Q: The target is a non-heme chloroperoxidase from Sphingobacterium, possibly just one domain of it.

Its sequence is: MTERNFKSSKIRIGDISISYYIKSALTSEPTETIIFIHGFPFNKKTWKPQLESLADNVTGIAIDVRGHGNTTAGHGFFSVDVFAKDLVVFIKKLDLEQVTFMWYIHGRIYCT

The starting nanobody is: QVQLVETGGGLVQAGGSLRLSCVASGGTSGISYVGWFRQAPGKERDFVAGIFLSNGKTYYQDSVKGRFTISRDNAKNTVYLQMNSLKPEDTAVYYCKARVRDVEDGFTITDVWGRGTLVTVSS

A model of the two together, with the target as the first chain:
């Protein structure tokens, strides 16, 4: 049995290509997904330890926010509304259910 | 540390009903999901039903859908499994499992299992 690792992937979301890490759940029960969101000016690599330590029945995704890491910048400038739209389309395209967001801001982690 | 205790198991005739309880204690504010599993003799532990505590959404294995109902009482830190129209094939040790998120760091997730309660359905 190959040991479970997270992998890199990309997906087109409107005018950008979102780069993300994903560690898929290894279970037949309903899974939840945690989306890890880095702070400025970092990228998805910030979340590698958390992805590696996730329980087998939880899917973890660490994204590069628009214009960060390997995610393209698209048109215009970044705003809260643009970011929210990116996430909504991302969640729908990956058919994710039971999504929790984990944010890292100034040494604290926020969960929504 | 979260601890889970299952109660309500026993011997029942086919067609009968039982209600299992999973009572959580210790640091329970971090529990995000509770599932029921069962293990019949000689078989692996299989998912039966689950409930997400944030929105109350429930899930069932096809073989129990329509016969079993998972529910919760947040005031009592308890999740229930109502089992109706029981069949001999439902005979198993039933376990509850909680998925616990560490409230201080927000990202460490641990599964906690109960010790199980035996359900025997006789024909």

Where do they meet?

A: At a site combining target loop residues E29, P30 and N57, strand residues such as E32, I34 and V58, and helical Q50. Numbering is sequential along each chain, not by an antibody scheme. All structures and binding outcomes here are computed, not measured.

Q: In the binder's CDR2, F52 lies against target P30, E32 and Q98, while Y59 touches P30 and hydrogen-bonds to E97. In CDR3, F107 meets target F36, Q50 and I109. Is binding gained or reduced with F52L, Y59W and F107Y?

A: Reduced, by prediction. No reliable pose emerges, so the loss can't be traced to any one aromatic position.

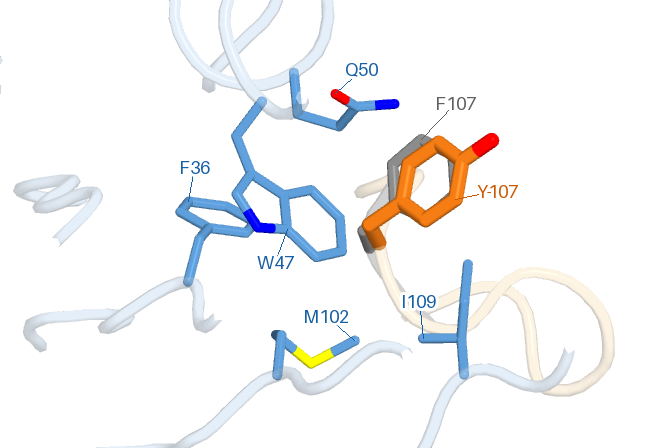
F107Y near target F36, Q50 and I109, with the old side chain gray, the new one orange and target residues blue. The close-ups each come from a single predicted structure, whose polar contacts are dashed; the discussion ignores those that don't recur across predictions.

Q: Binder I109 rests on target V58, and binder D111 hydrogen-bonds to target N57. Do I109Y and D111N, with F52Q over target P30, improve binding?

A: No, predicted binding is worse, and the placement is uncertain. Glutamine gives up a flat nonpolar face and tyrosine adds bulk; either might hurt.

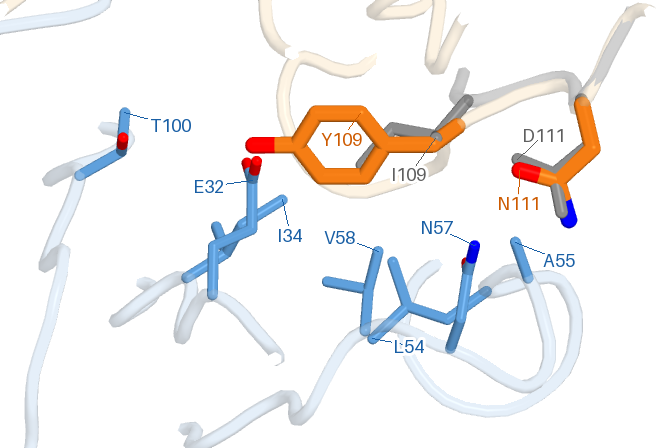
I109Y and D111N, overlaid on the earlier pose, near target N57 and V58.

Q: Binder S32 hydrogen-bonds to target E32. Binder R101 forms a salt bridge with that glutamate and touches target I34 and T100. Tell me whether S32H with R101L affects binding.

A: It seems to: modelled binding weakens. The new contacts are unresolved, but two polar partners of target E32 are replaced at once.

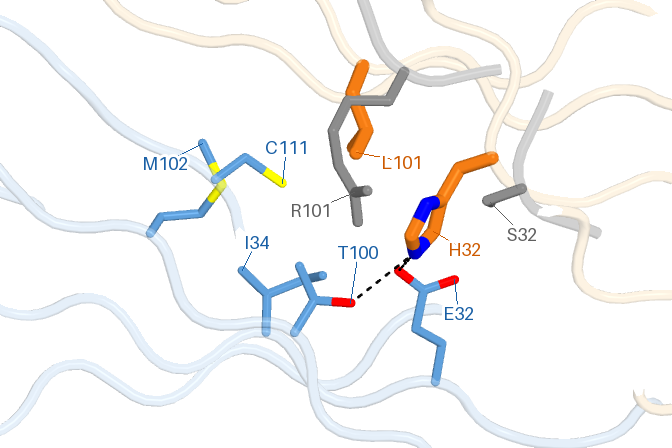
R101L and S32H beside target E32, I34 and T100.

Q: Binder Y33, in CDR1, hydrogen-bonds to target E29 and lies against P30. Binder R99 forms salt bridges with target E29 and E32 and bonds to P30's backbone. Would the Y33F, R99G variant bind less well than the start?

A: Yes, less well in the prediction, with no dependable pose. Both mutations remove groups that bond to target E29, a plausible cost.

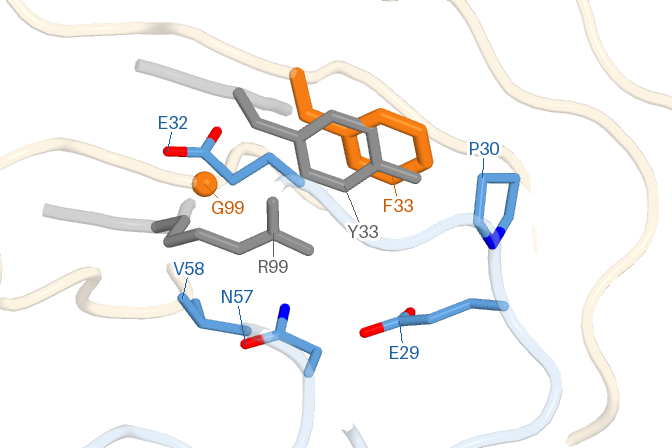
R99G and Y33F near target E29, P30 and E32.

Q: What is the expected affinity change for F52Y alone, on the ring covering target P30, E32 and Q98?

A: A decrease. The complex can't be placed reliably, but only a hydroxyl is added, suggesting little tolerance for extra size or polarity at the ring's tip.

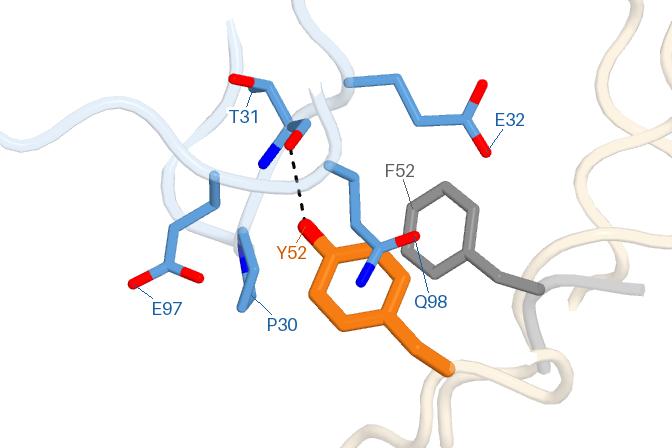
F52Y beside target P30, E32 and Q98.

Q: What's the likely effect of Y33L with D111W, replacing the binder's hydrogen-bond partners for target E29 and N57?

A: Likely a large loss in binding, with no convincing pose. Leucine cannot make tyrosine's hydrogen bond, and tryptophan may crowd the target loop.

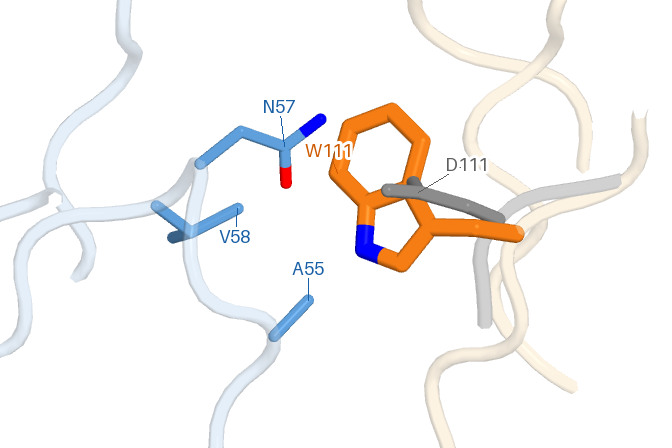
D111W, overlaid on the earlier pose, near target A55, N57 and V58.

Q: Binder R99 and R101 pair with the target's glutamates, and binder G106 grazes target M102. Is binding gained or reduced with R99K, R101S and G106L?

A: Reduced, as modelled, and the geometry is unclear. Losing the arginines' contacts or the glycine's flexibility could each contribute.

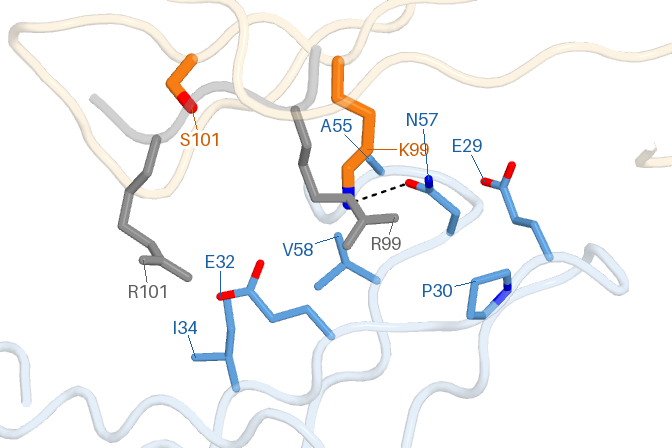
R99K and R101S near target E29, E32 and I34.

Q: Binder T110 has no steady target contact, whereas R99 bridges target E29 and E32. Does R99N with T110I improve binding?

A: Yes, it is predicted to, and this becomes the best design so far. Binder N99 hydrogen-bonds to target E32 and N57, while I110 brushes target S53 and A55. Binder K97 gains a bond to target N57, and binder I109 pairs backbone to backbone with target A55.

In exchange, binder Y59, R101 and D111 lose their polar links to target E97, E32 and N57, respectively. The shorter asparagine may let CDR3 settle against the target loop, though the two mutations can't be separated.

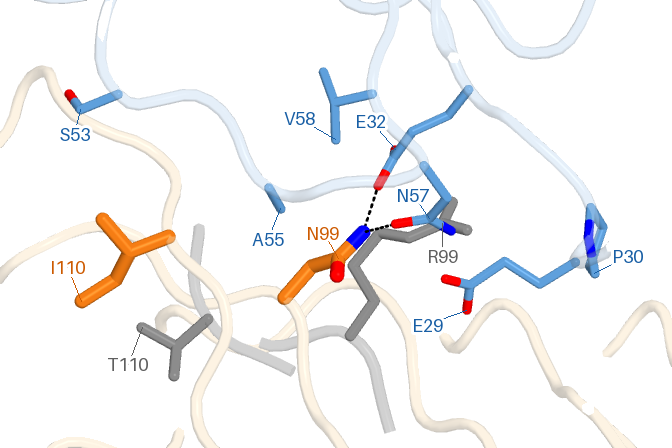
R99N and T110I near target E32, S53, A55 and N57.

Q: With both carried forward, binder N55 grazes target Q98, Y59 rests on target P30, and N99 holds its two bonds. Tell me whether N55Y, Y59H and N99A affect binding.

A: They seem to: predicted binding weakens sharply, leaving no trustworthy pose. Alanine cannot bond to target E32 and N57 as asparagine does, though the CDR2 mutations may also matter.

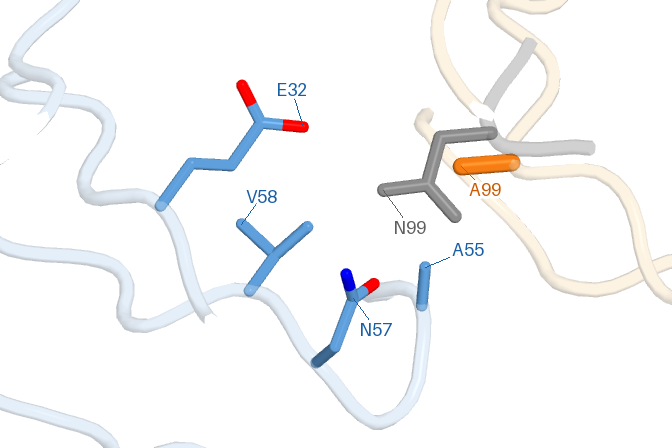
N99A near target E32 and N57.

Q: Binder D111 now touches target A55 and bonds to the backbone of target D56, near its like charge. Would D111S, with N99S beside target E32 and N57, bind less well than the best design so far?

A: Yes, far less well, by prediction. The arrangement is unresolved, but serine at binder position 99 may be too short to reach both partners.

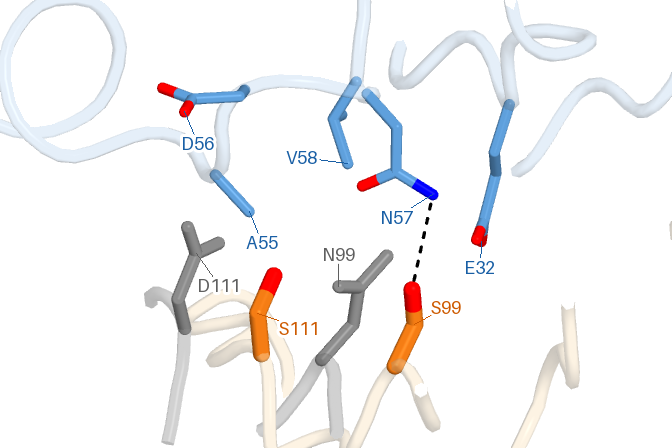
N99S and D111S near target E32, D56 and N57.

Q: Binder Y33 bonds to target E29 and touches P30 and N57; binder T108 skims target Q50 and S53. What is the expected affinity change for Y33F with T108Q?

A: A large decrease, without a reliable pose. The missing hydroxyl is a suspect, but glutamine's share is unknown.

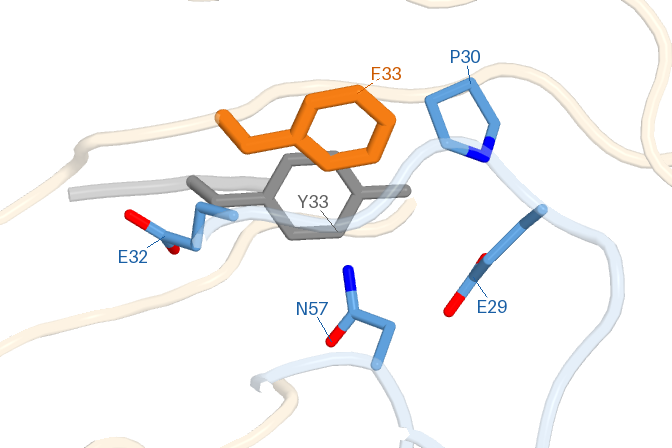
Y33F beside target E29, P30 and N57.

Q: What's the likely effect of T108G alone, removing the side chain that skims target Q50 and S53?

A: Likely a gain in binding, so it is kept. Binder G108 lightly touches target I34, F36, Q50, L54 and M102. Binder R101 gains a hydrogen bond to target T100, and both it and binder V103 reach target C111, although binder F107 leaves target I109. Glycine's small size and backbone freedom probably let CDR3 lie closer to the strands.

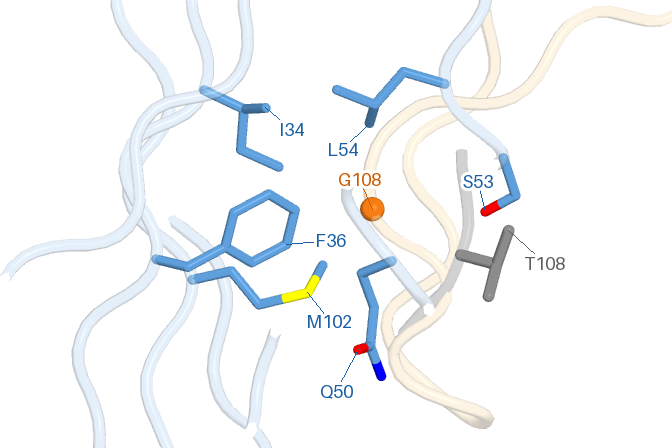
T108G among target I34, F36, Q50, L54 and M102.

Q: Binder V103 now sits against target C111. Is binding gained or reduced with V103F?

A: Neither; predicted binding is essentially unchanged, and valine stays. The ring reaches target I34 and M102 as well as C111, but binder R101 loses its contact with that cysteine, so the changes may cancel.

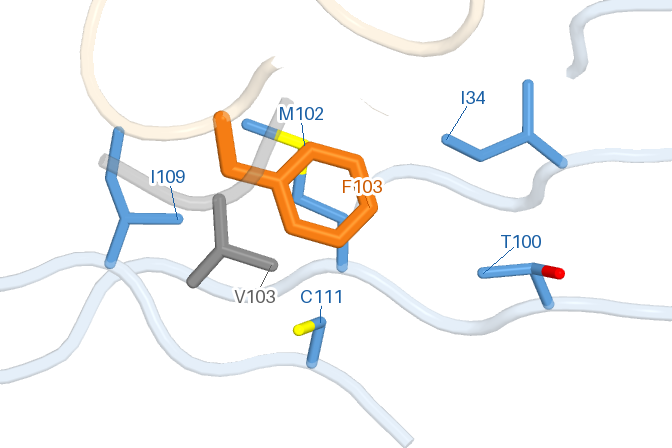
V103F near target I34, M102 and C111.

Q: Binder Y33 bonds to target E29, and binder F52 covers target P30, T31, E32 and Q98. Does Y33R with F52D improve binding?

A: No, it makes modelled binding much worse, with no clear placement. Arginine could in principle pair with glutamate, but both rings leave target P30, and aspartate brings negative charge to an acidic patch.

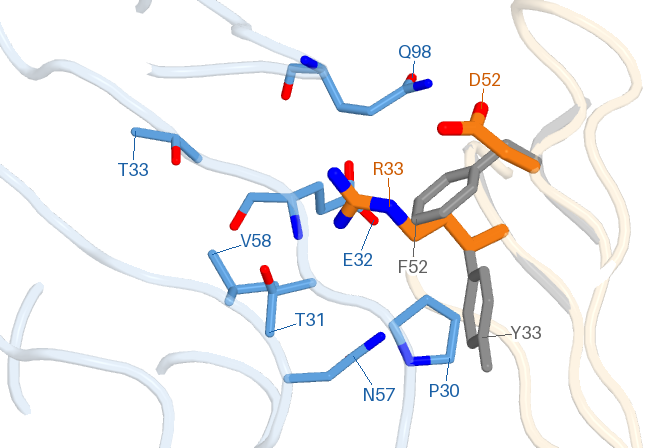
Y33R and F52D, overlaid on the earlier pose, near target P30, E32 and Q98.

Q: Binder D102 only grazes target M102. Tell me whether D102T affects binding.

A: It doesn't appear to in the prediction, and the variant is set aside. Threonine grazes the same residue, while neighboring CDR3 contacts are traded. That suggests a peripheral position.

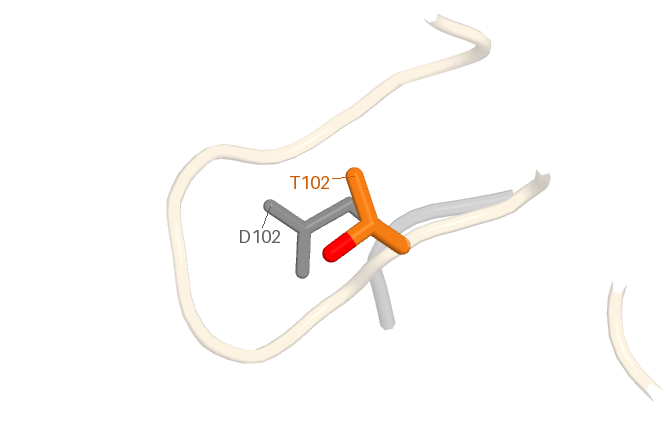
D102T, with no target residue close enough to be drawn.

Q: Binder D111 lies against target A55, near the negative charge of target D56. Would D111S alone bind less well than the best design so far?

A: Yes, less well, as computed. Serine scarcely reaches target A55, so lost packing may outweigh any relief from repulsion in this setting.

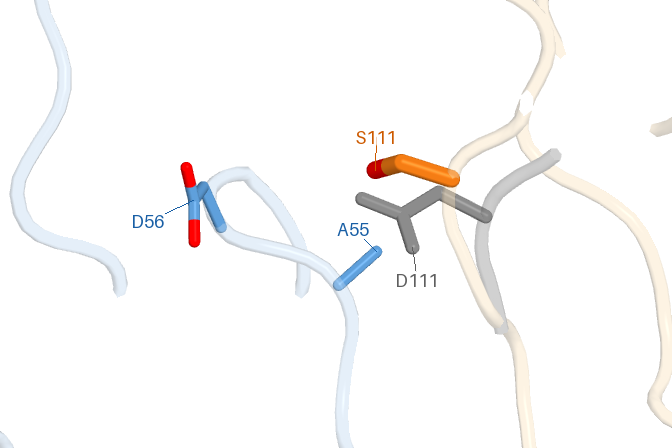
D111S beside target A55 and D56.

Q: What is the expected affinity change for Y33F by itself, at the tyrosine that bonds to target E29 and rests on P30?

A: A large decrease. No firm pose results, but this variant isolates the hydroxyl, implying that its bond to target E29 is an anchor the ring alone cannot replace.

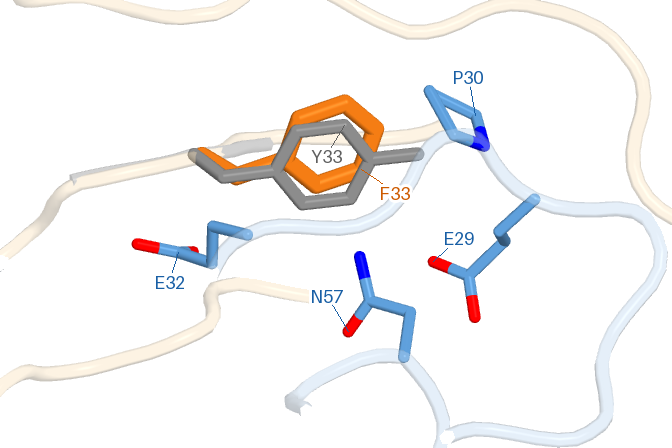
Y33F, overlaid on the earlier pose, near target E29 and P30.

Q: Binder D102 grazes target M102, V103 touches target C111, and G108 lies lightly against the strands and helix. What's the likely effect of D102E, V103F and G108T?

A: Likely a loss in binding. Binder T108 meets target S53, but binder E102 and F103 find no steady contact, and R101 leaves target C111. Restoring threonine may undo the closer fit that glycine allowed.

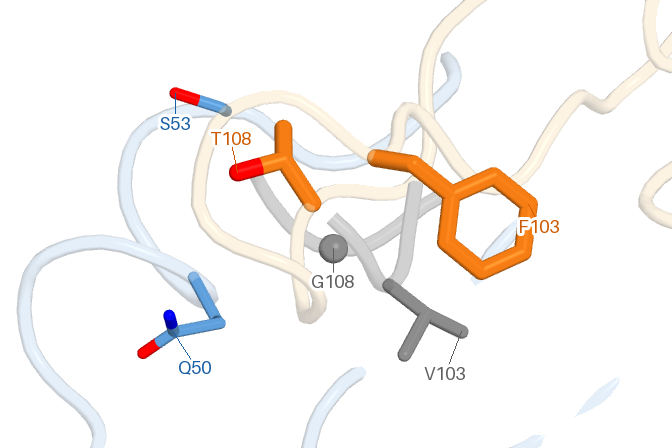
G108T and V103F, with the earlier binder overlaid on the new pose and target Q50 and S53 drawn.

Q: Binder F107 now bonds through its backbone to target S53, with D102 near target M102 and D111 against target A55. Is binding gained or reduced with D102T, F107V and D111S?

A: Gained, by prediction, and all three are kept. Binder V107 nestles against target Q50 and I109, and binder V103 shifts from target C111 to M102. Binder T102 and S111 make only glancing contacts.

Alone, D102T is neutral and D111S unfavorable, which points to F107V or to the mutations acting together. Compact valine may suit the repositioned loop, but no variant isolates it.

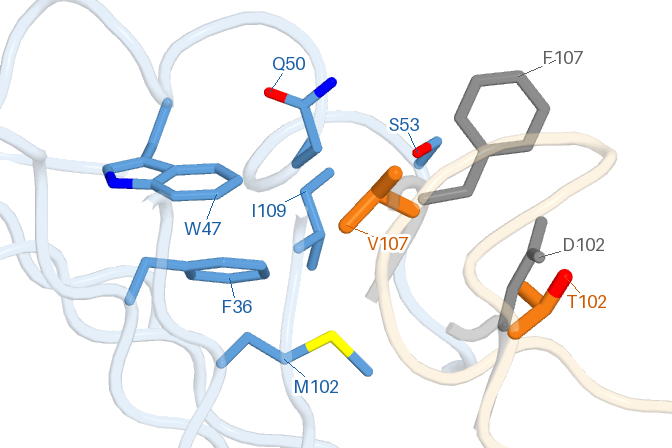
F107V and D102T with target Q50, M102 and I109.

Q: Which design comes out best overall?

A: That one, carrying R99N, D102T, F107V, T108G, T110I and D111S, all in CDR3. It is predicted to bind far better than the start, although confidence in its modelled interface is only moderate.

Its sequence is: QVQLVETGGGLVQAGGSLRLSCVASGGTSGISYVGWFRQAPGKERDFVAGIFLSNGKTYYQDSVKGRFTISRDNAKNTVYLQMNSLKPEDTAVYYCKANVRTVEDGVGIISVWGRGTLVTVSS

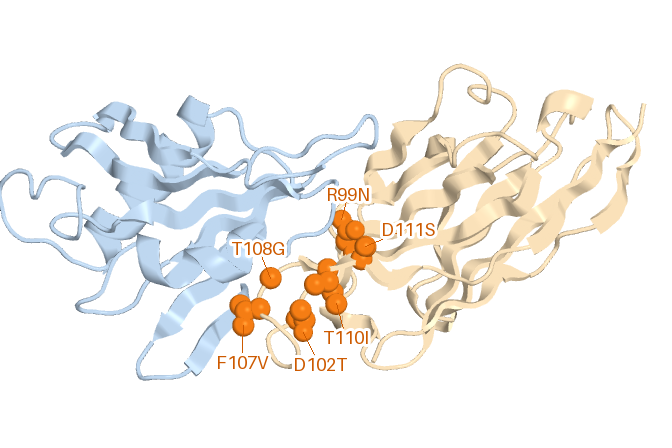
The final complex, with the target pale blue, the binder pale orange and side chains that differ from the start as orange spheres.

Q: So what does this target want from a binder?

A: The predictions favor polar partners for its glutamates and aromatic rings around its proline. Target E29 takes a hydrogen bond from binder Y33 and a salt bridge from binder K97, with framework F37 and F47 alongside. Binder F52 and Y59 help cover target P30. Target E32 accepts bonds from binder S32 and N99, and that asparagine also reaches target N57, so a neutral amide can serve in place of arginine.

Along CDR3, they favor a close fit: glycine at 108, compact nonpolar side chains at 103 and 107, R101 against target T100 and C111, and binder I109 against target I34 and V58, its backbone bonded to target A55. Binder position 102 looks tolerant, extra bulk at 103 brings no gain, and serine at 111 depends on its neighbors.

They disfavor removing binder Y33's hydroxyl or adding one to F52, each costly alone. Variants that shorten N99 or restore a side chain at 108 also fare worse, though those changes come with other mutations.